Designing a minibinder against a flavodoxin-like domain-containing protein

The target is a flavodoxin-like domain-containing protein: MKVKFIVHSWHHNNTLKVAKEMGTVVESSISSIKEIKVDELSNYELIGFGAGIDSGKHYKELLEFAKTLPVVENKKCFIFSTAGVYTYKKMIRDHKALNQILTEKGYQNIGDFSCLGFNTNVFLKYIGGINKTRPNQEDYNNAKDFIKSLVNA

The starting binder is: NDPDDGLNPAQQEARIQELIQQGLAVHRQIAEVDPDDEEEDAPEEVRQFVAQMKEAAGKNKKRLIKALKGYVAYKRKMLAKKIRAAQ

The two are predicted to dock like this:
């Protein structure tokens, strides 16, 4: 199963690093939202959408990119993120906006992944950021297990 | 001139606890305005976030106070948006 990762990363490339690690264990290609040519998506059986979380949603640039996608017939996707805090409920909540847009475009979300990432945004800069050592190797191993589970399902 | 810059260590600790309680209070107010809000952080998520800020600040209580003030201000802006949406 060929996987396309579409990523929007900000200051610390947290989400890009996660996508690169997932890409080491599956046949895949990684593009930013600015590099991706939408016509090439038909070449991939599974499309991954990833960005950092800002105010309970993926960065707006990824949401706006998703709104520009053409309608597809039941294309498989997954959604991933890096965030300041992790619980399963928060991940699902953080992914809701993107999931709604992609569902309206005809995508079928078959999995969600999130892990902690280094964050220096807004008031966090006063303390030098949170999660300075994240993503770490355990996060990367969990991301690899996640994508392997999707492609081997 | 920030009056929190003149606090002694005991006053800094009291101020930190006060700011944490303000954040939790705004969290409760958001839940009261919109009890079905799926976007609002759970109490566990708020505690994790506060713990991460404490760890990042280390012994620098002045910086922690500054970050917590920003967090509370952010939560108050979210509450104001919720109140407007409910009108």
């Amino acid at each position: 199963m060929k996987v396309k990762f579409i990523v929007h990363s900000w200051h610390h490339n947290n989400t890009l690093k996660v996508a690169k690690e997932m890409g080491t264990v599956v046949e895949s290609s990684i593009s930013s939202i600015k590099e991706i040519k939408v016509d090439e998506l038909s070449n991939y059986e599974l499309i991954g959408f990833g960005a950092g979380i800002d105010s309970g949603k993926h960065y707006k640039e990824l949401l706006e990119f998703a709104k520009t996608l053409p309608v597809v017939e039941n294309k498989k996707c997954f959604i991933f993120s890096t965030a300041g805090v992790y619980t399963y409920k928060k991940m699902i909540r953080d992914h809701k906006a993107l999931n709604q847009i992609l569902t309206e475009k005809g995508y079928q979300n078959i999995g969600d992944f999130s892990c902690l990432g280094f964050n220096t945004n807004v008031f966090l800069k006063y303390i030098g950021g949170i999660n300075k050592t994240r993503p770490n190797q355990e996060d990367y191993n969990n991301a690899k297990d996640f994508i392997k589970s999707l492609v081997n399902a | 001139n920030d009056p929190d810059d003149g606090l002694n260590p005991a006053q800094q600790e009291a101020r930190i606890q006060e700011l944490i309680q303000q954040g939790l209070a705004v969290h409760r107010q958001i839940a009261e305005v919109d009890p079905d809000d799926e976007e609002e952080d759970a109490p566990e998520e708020v505690r994790q976030f506060v713990a991460q800020m404490k760890e990042a600040a280390g012994k620098n209580k002045k910086r922690l106070i500054k970050a917590l003030k920003g967090y509370v201000a952010y939560k108050r802006k979210m509450l104001a948006k919720k109140i407007r949406a409910a009108q």

All structures and outcomes here come from a predictive model, not from measurement, and real binding may differ.

The first mutant, E to Q at binder position 45, is thought to bind about as well as the starting design, which serves as the reference (the best design so far). In helix 2, Q45 gives up a hydrogen bond to target T87 and a salt bridge to target R93. Binder D41 takes over T87 and binder E40 pairs with target K89, which may compensate.

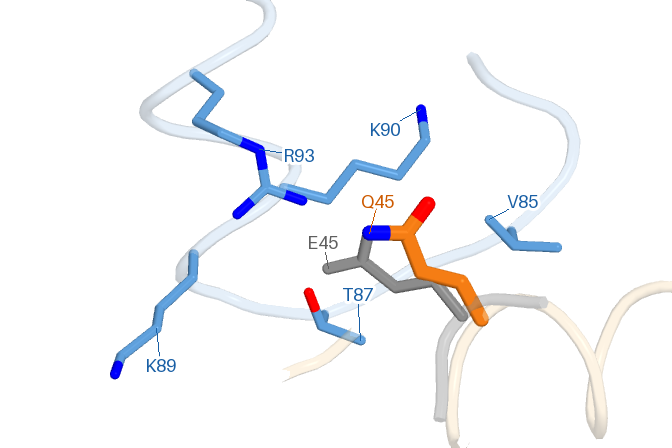
E to Q at position 45 near target T87, K89 and R93, with the old side chain gray, the new one orange and target residues blue. Throughout, dashed lines are the polar contacts of just the one model drawn; the discussion ignores those that don't recur across predictions.

By the model's reckoning, Q to D at position 52, L to R at 64 and G to W at 70 make a far weaker binder than the reference. Originally, Q52 hydrogen-bonds to target G84 and N131, while L64 and G70 in helix 3 graze target I127 and F123. The mutant cannot be placed reliably, so the cause is unresolved.

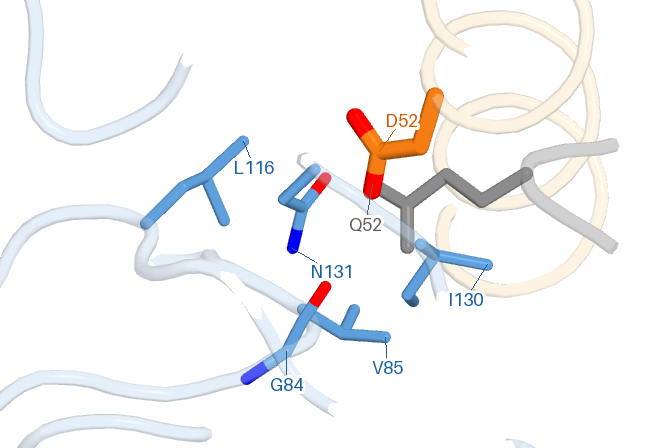
Q to D at position 52 near target G84, I130 and N131.

E to W at position 38, D to E at 41 and R to F at 63 likely give a poorer binder than the reference. Loop residue 38 loses its salt bridge to target K96, and residue 41 trades its bridge to target R93 for hydrogen bonds nearby. F63 still meets target Y126. The lost charge pairs are a plausible cause.

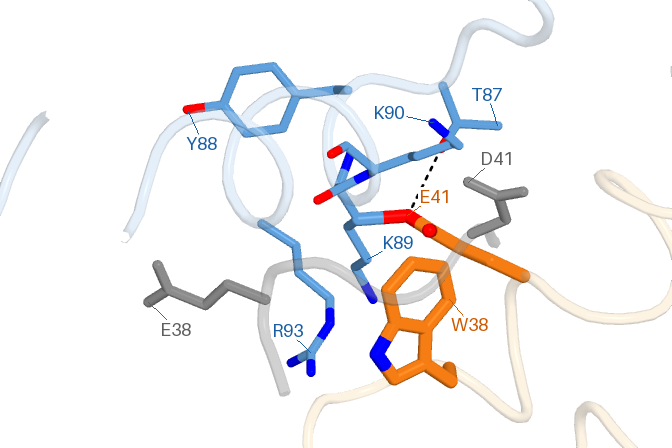
D to E at position 41 and E to W at 38 near target T87, K89 and R93, with the old binder laid onto the new pose.

Benchmarked against the reference, F to L at position 49, R to K at 63 and K to R at 66 rank about equally for predicted binding. In helix 2, F49 spans target V85, F123, L124 and I130, whereas the smaller leucine reaches only V85. R66 stays against target Y126, which K63 only brushes. The contacts do not explain why the lost packing is tolerated.

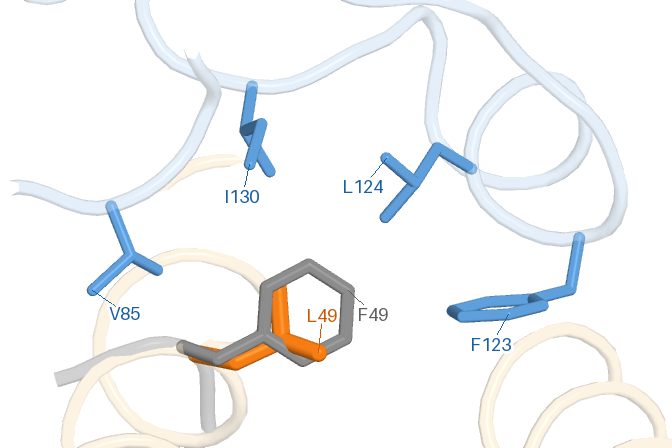
F to L at position 49 near target V85, F123, L124 and I130.

Q to R at position 52 is thought to leave the binder about as able to bind. Arginine keeps target I130 and N131 as partners and reaches target L116. That extra packing may offset losing the hydrogen bond to target G84 and approaching the like charge of target R134.

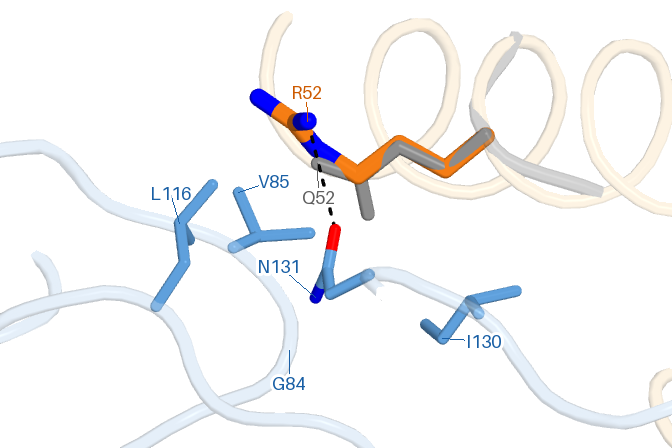
Q to R at position 52 near target L116, I130 and N131.

By the model's reckoning, Q to E at position 17 gives roughly as good a binder as the reference. This helix 1 position has no lasting target contact, with or without the charge.

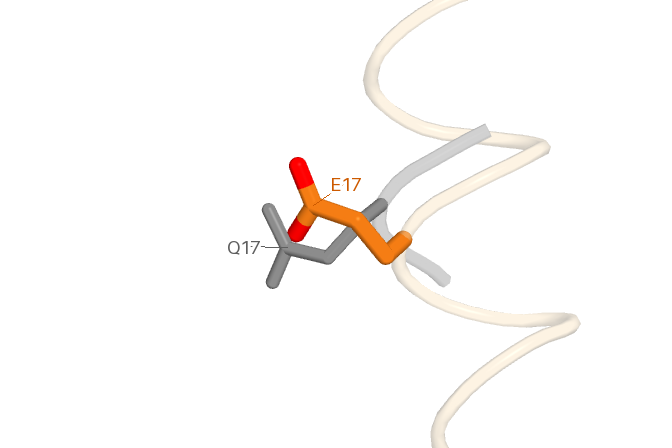
Q to E at position 17, with no target residue close enough to draw.

M to L at position 53, A to Y at 56 and R to W at 63 likely make a much poorer binder. M53 and A56 in helix 2 share a nonpolar patch around target I127, and R63 rests on target Y126. Tyrosine may be too large for alanine's place, but the mutant's position is too uncertain to tell.

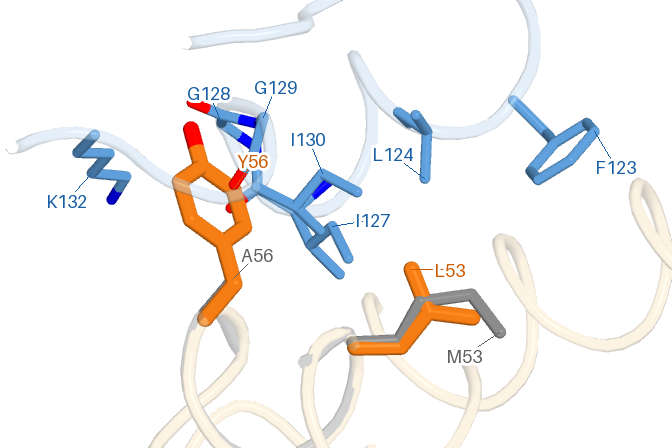
A to Y at position 56 and M to L at 53, laid onto the earlier design's pose near target L124, I127 and I130.

Set against the reference, E to W at position 40, E to N at 45 and R to I at 63 rank far lower for predicted binding. No dependable complex emerges. Two acids near target R93 disappear, including the E40 that may have cushioned the earlier loss of E45, although the change beside target Y126 could also matter.

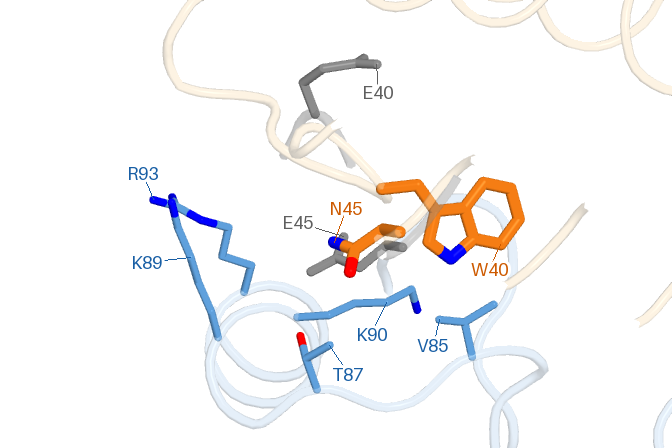
E to N at position 45 and E to W at 40 near target T87, K89 and R93.

D to L at position 37, Q to L at 48 and R to K at 63 are thought to leave the binder far better able to bind. This mutant becomes the reference. Where D37 had no stable partner, L37 in the loop lies against target R93, and neighboring binder D36 gains a salt bridge to target K96. L48 offers target V85 a nonpolar partner in place of an amide, while K63 draws back from target Y126. Nonpolar packing and the new charge pair may outweigh the polar links lost by binder D41 and E45, though no single replacement can take the credit.

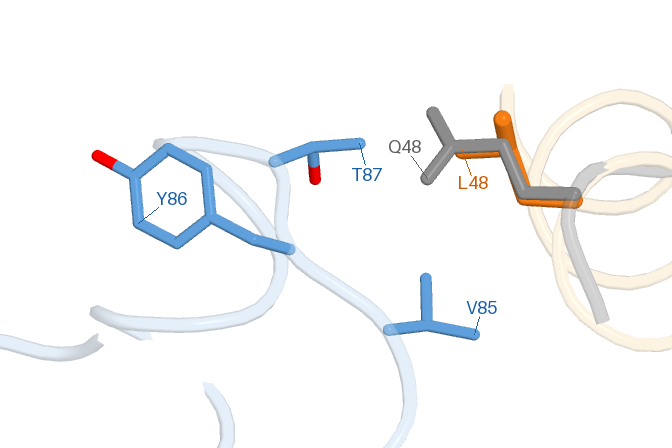
Q to L at position 48 near target V85, Y86 and T87.

By the model's reckoning, E to W at position 45, F to W at 49 and M to N at 78 weaken binding greatly. W45 cannot form a salt bridge with target R93, W49 loses target F123 and L124, and N78 leaves target S55. Binder L37 also loses its contact, suggesting that the bulky rings shift the interface.

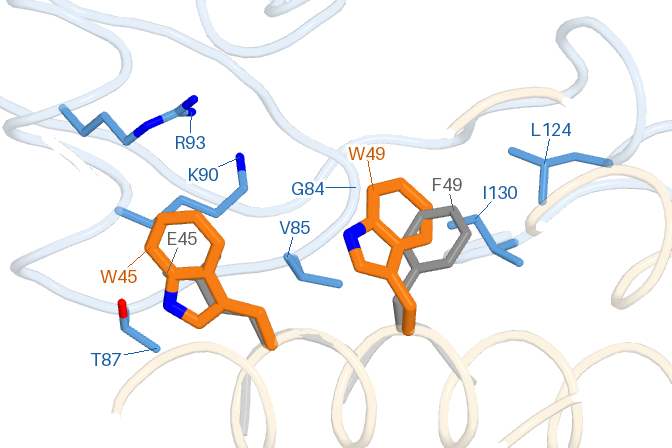
F to W at position 49 and E to W at 45 near target V85, R93 and I130.

L to E at position 37, G to F at 70 and Y to L at 71 likely give a far poorer binder. F70 adds packing against target F123 and Y126, and L71 keeps target F123. However, E37 leaves target R93 and binder D36 loses its contacts, so a released loop may be responsible.

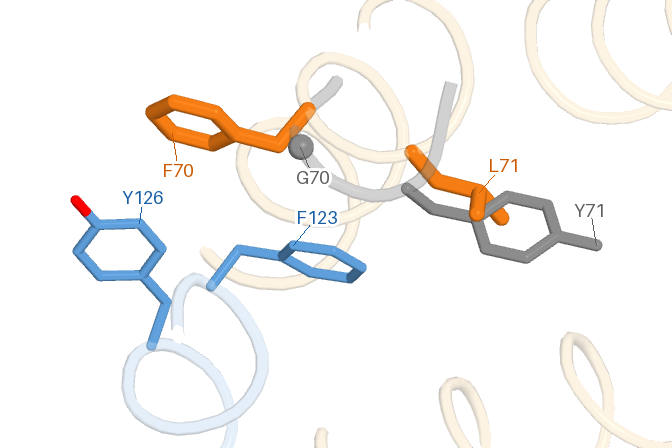
G to F at position 70 and Y to L at 71 near target F123 and Y126.

Benchmarked against the reference, K to N at position 59 ranks about equally for predicted binding. Neither side chain engages the target from this loop, and a lost hydrogen bond between binder Y74 and target D54 appears to cost little.

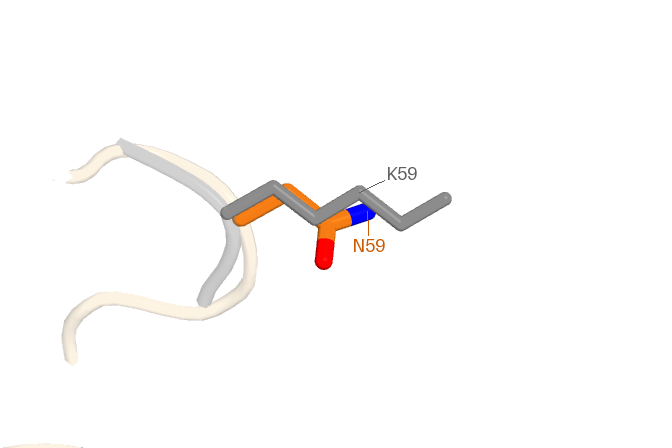
K to N at position 59, with no target residue close enough to draw.

E to K at position 45, K to N at 66 and A to E at 67 are thought to leave the binder far less able to bind. The model finds no convincing arrangement. Judging from the reference, K45 would face the like charges of target K90 and R93, N66 would offer target Y126 less surface, and E67 would press a charge against nonpolar target I127.

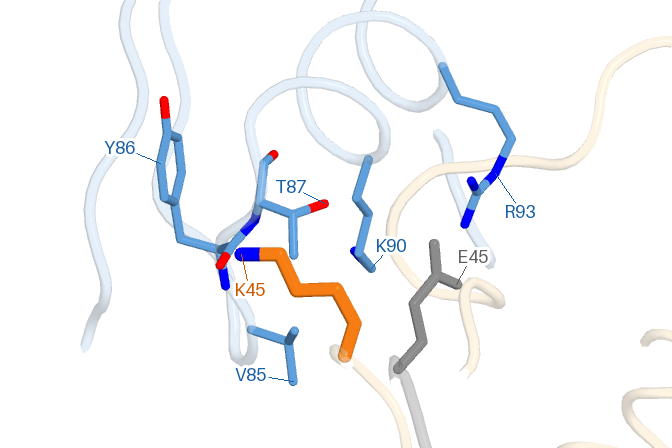
E to K at position 45, laid onto the earlier design's pose near target K90 and R93.

By the model's reckoning, V to A at position 46, L to Q at 48 and K to L at 75 make a much weaker binder, with no reliable placement. Of the original residues, only L48 steadily touches the target, at V85. Losing that nonpolar match may hurt, but the other replacements could act through the binder's fold.

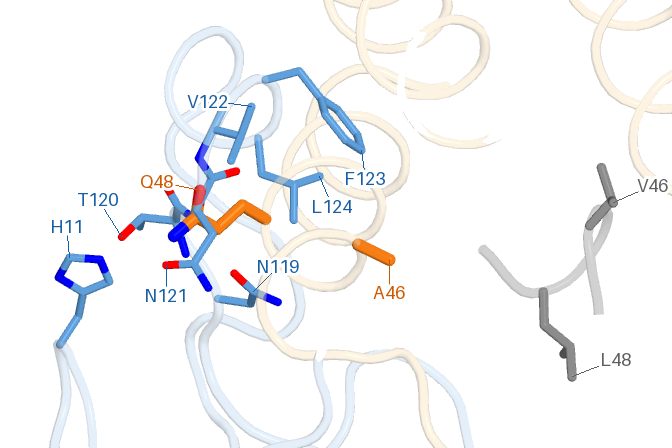
L to Q at position 48 and V to A at 46, laid onto the earlier design's pose, with target V122, F123 and L124.

Q to A at position 52 likely gives a better binder than the reference, and this mutant takes its place. In the outgoing reference, Q52 rests on target I130 without its original hydrogen bonds. Alanine keeps that packing, perhaps sparing the cost of confining a flexible, unpaired amide.

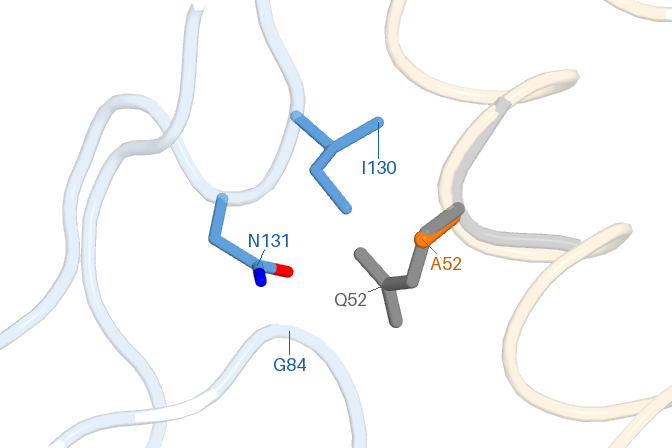
Q to A at position 52 near target G84, I130 and N131.

Compared with this reference, D to T at position 36, L to M at 37 and Y to W at 71 rank lower for predicted binding. All three keep their packing partners, but neutral T36 loses the salt bridge to target K96, the most visible candidate for the decline.

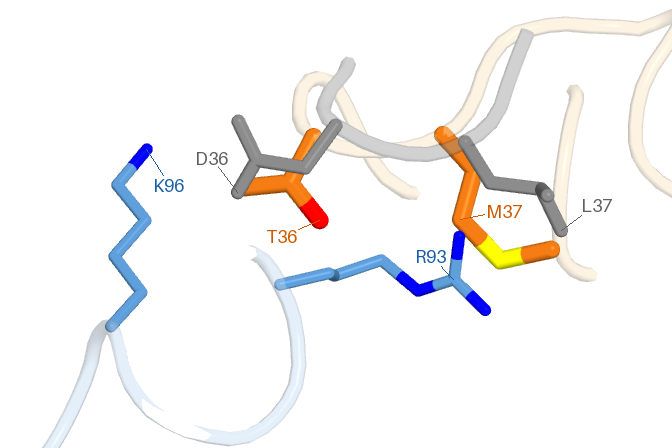
D to T at position 36 and L to M at 37 near target R93 and K96.

L to V at position 64 is thought to leave the binder far less able to bind. Both residues only graze target I127, so the contacts do not explain it. Valine is shorter and less suited to helices, and may unsettle helix 3.

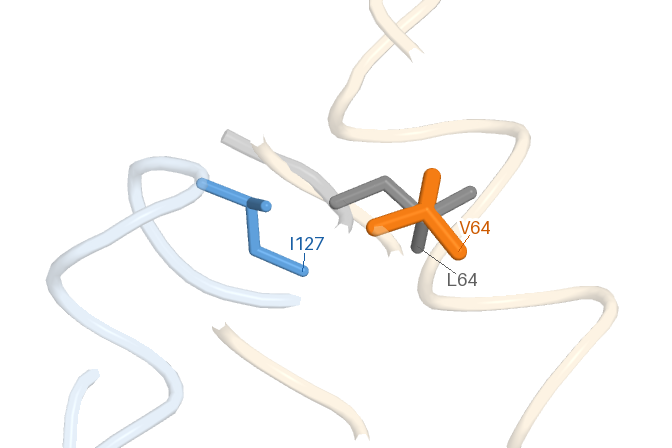
L to V at position 64 near target I127.

By the model's reckoning, A to V at position 14, L to E at 37 and A to Q at 52 give a far weaker binder. V14 makes no lasting target contact, E37 gains a salt bridge to target R93, and Q52 hydrogen-bonds to the backbone of target G84. These polar gains apparently do not repay displacing leucine and alanine.

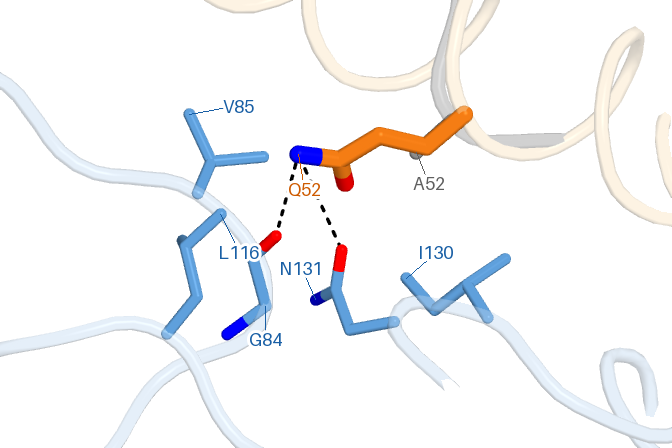
A to Q at position 52 near target G84 and I130.

E to D at position 32, L to D at 37 and L to Q at 48 likely make a much poorer binder. Position 32 stays off the target. Binder D41 regains its bridge to target R93, but residues 36 and 37 lose their hold, and polar Q48 returns to target V85. Since K63 remains, this suggests that one or both leucines drove the earlier gain.

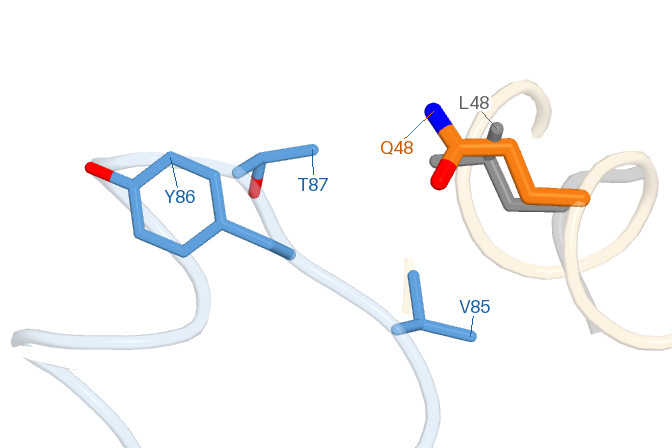
L to Q at position 48 near target V85, Y86 and T87.

The best design overall carries D to L at position 37, Q to L at 48, Q to A at 52 and R to K at 63. Its interface is modelled with confidence, and it is predicted to bind far better than the start: NDPDDGLNPAQQEARIQELIQQGLAVHRQIAEVDPDLEEEDAPEEVRLFVAAMKEAAGKNKKKLIKALKGYVAYKRKMLAKKIRAAQ

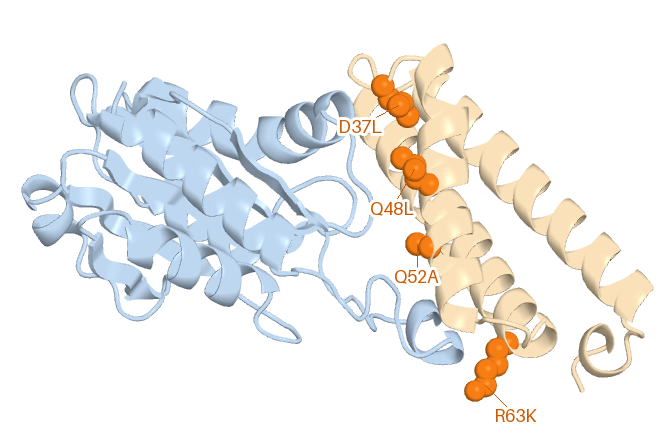
The final complex, with the target pale blue, the binder pale orange and side chains that differ from the start as orange spheres.

The predictions favor a binder that matches two surfaces. Against the target's basic helix, they favor acids at binder positions 36, 41 and 45, paired with target K96, K89 and R93 respectively, and leucine at 37 lying against target R93. Against target V85, F123, L124, I127 and I130, they favor a nonpolar face of L48, F49 and M53, with small alanines at 52, 56, 57 and 67. In helix 3, Y71 and Y74 cover target F123, Y74 hydrogen-bonds to target S55, and K63 and K66 rest on target Y126. Many of these positions were never varied alone.

The predictions argue against valine at 64 and, on the evidence of combined replacements, against an acid at 37, glutamine at 48, a lost charge at 36, a reversed charge at 45, and extra bulk or charge at 56 and 67. They do not reward added salt bridges or hydrogen bonds in themselves.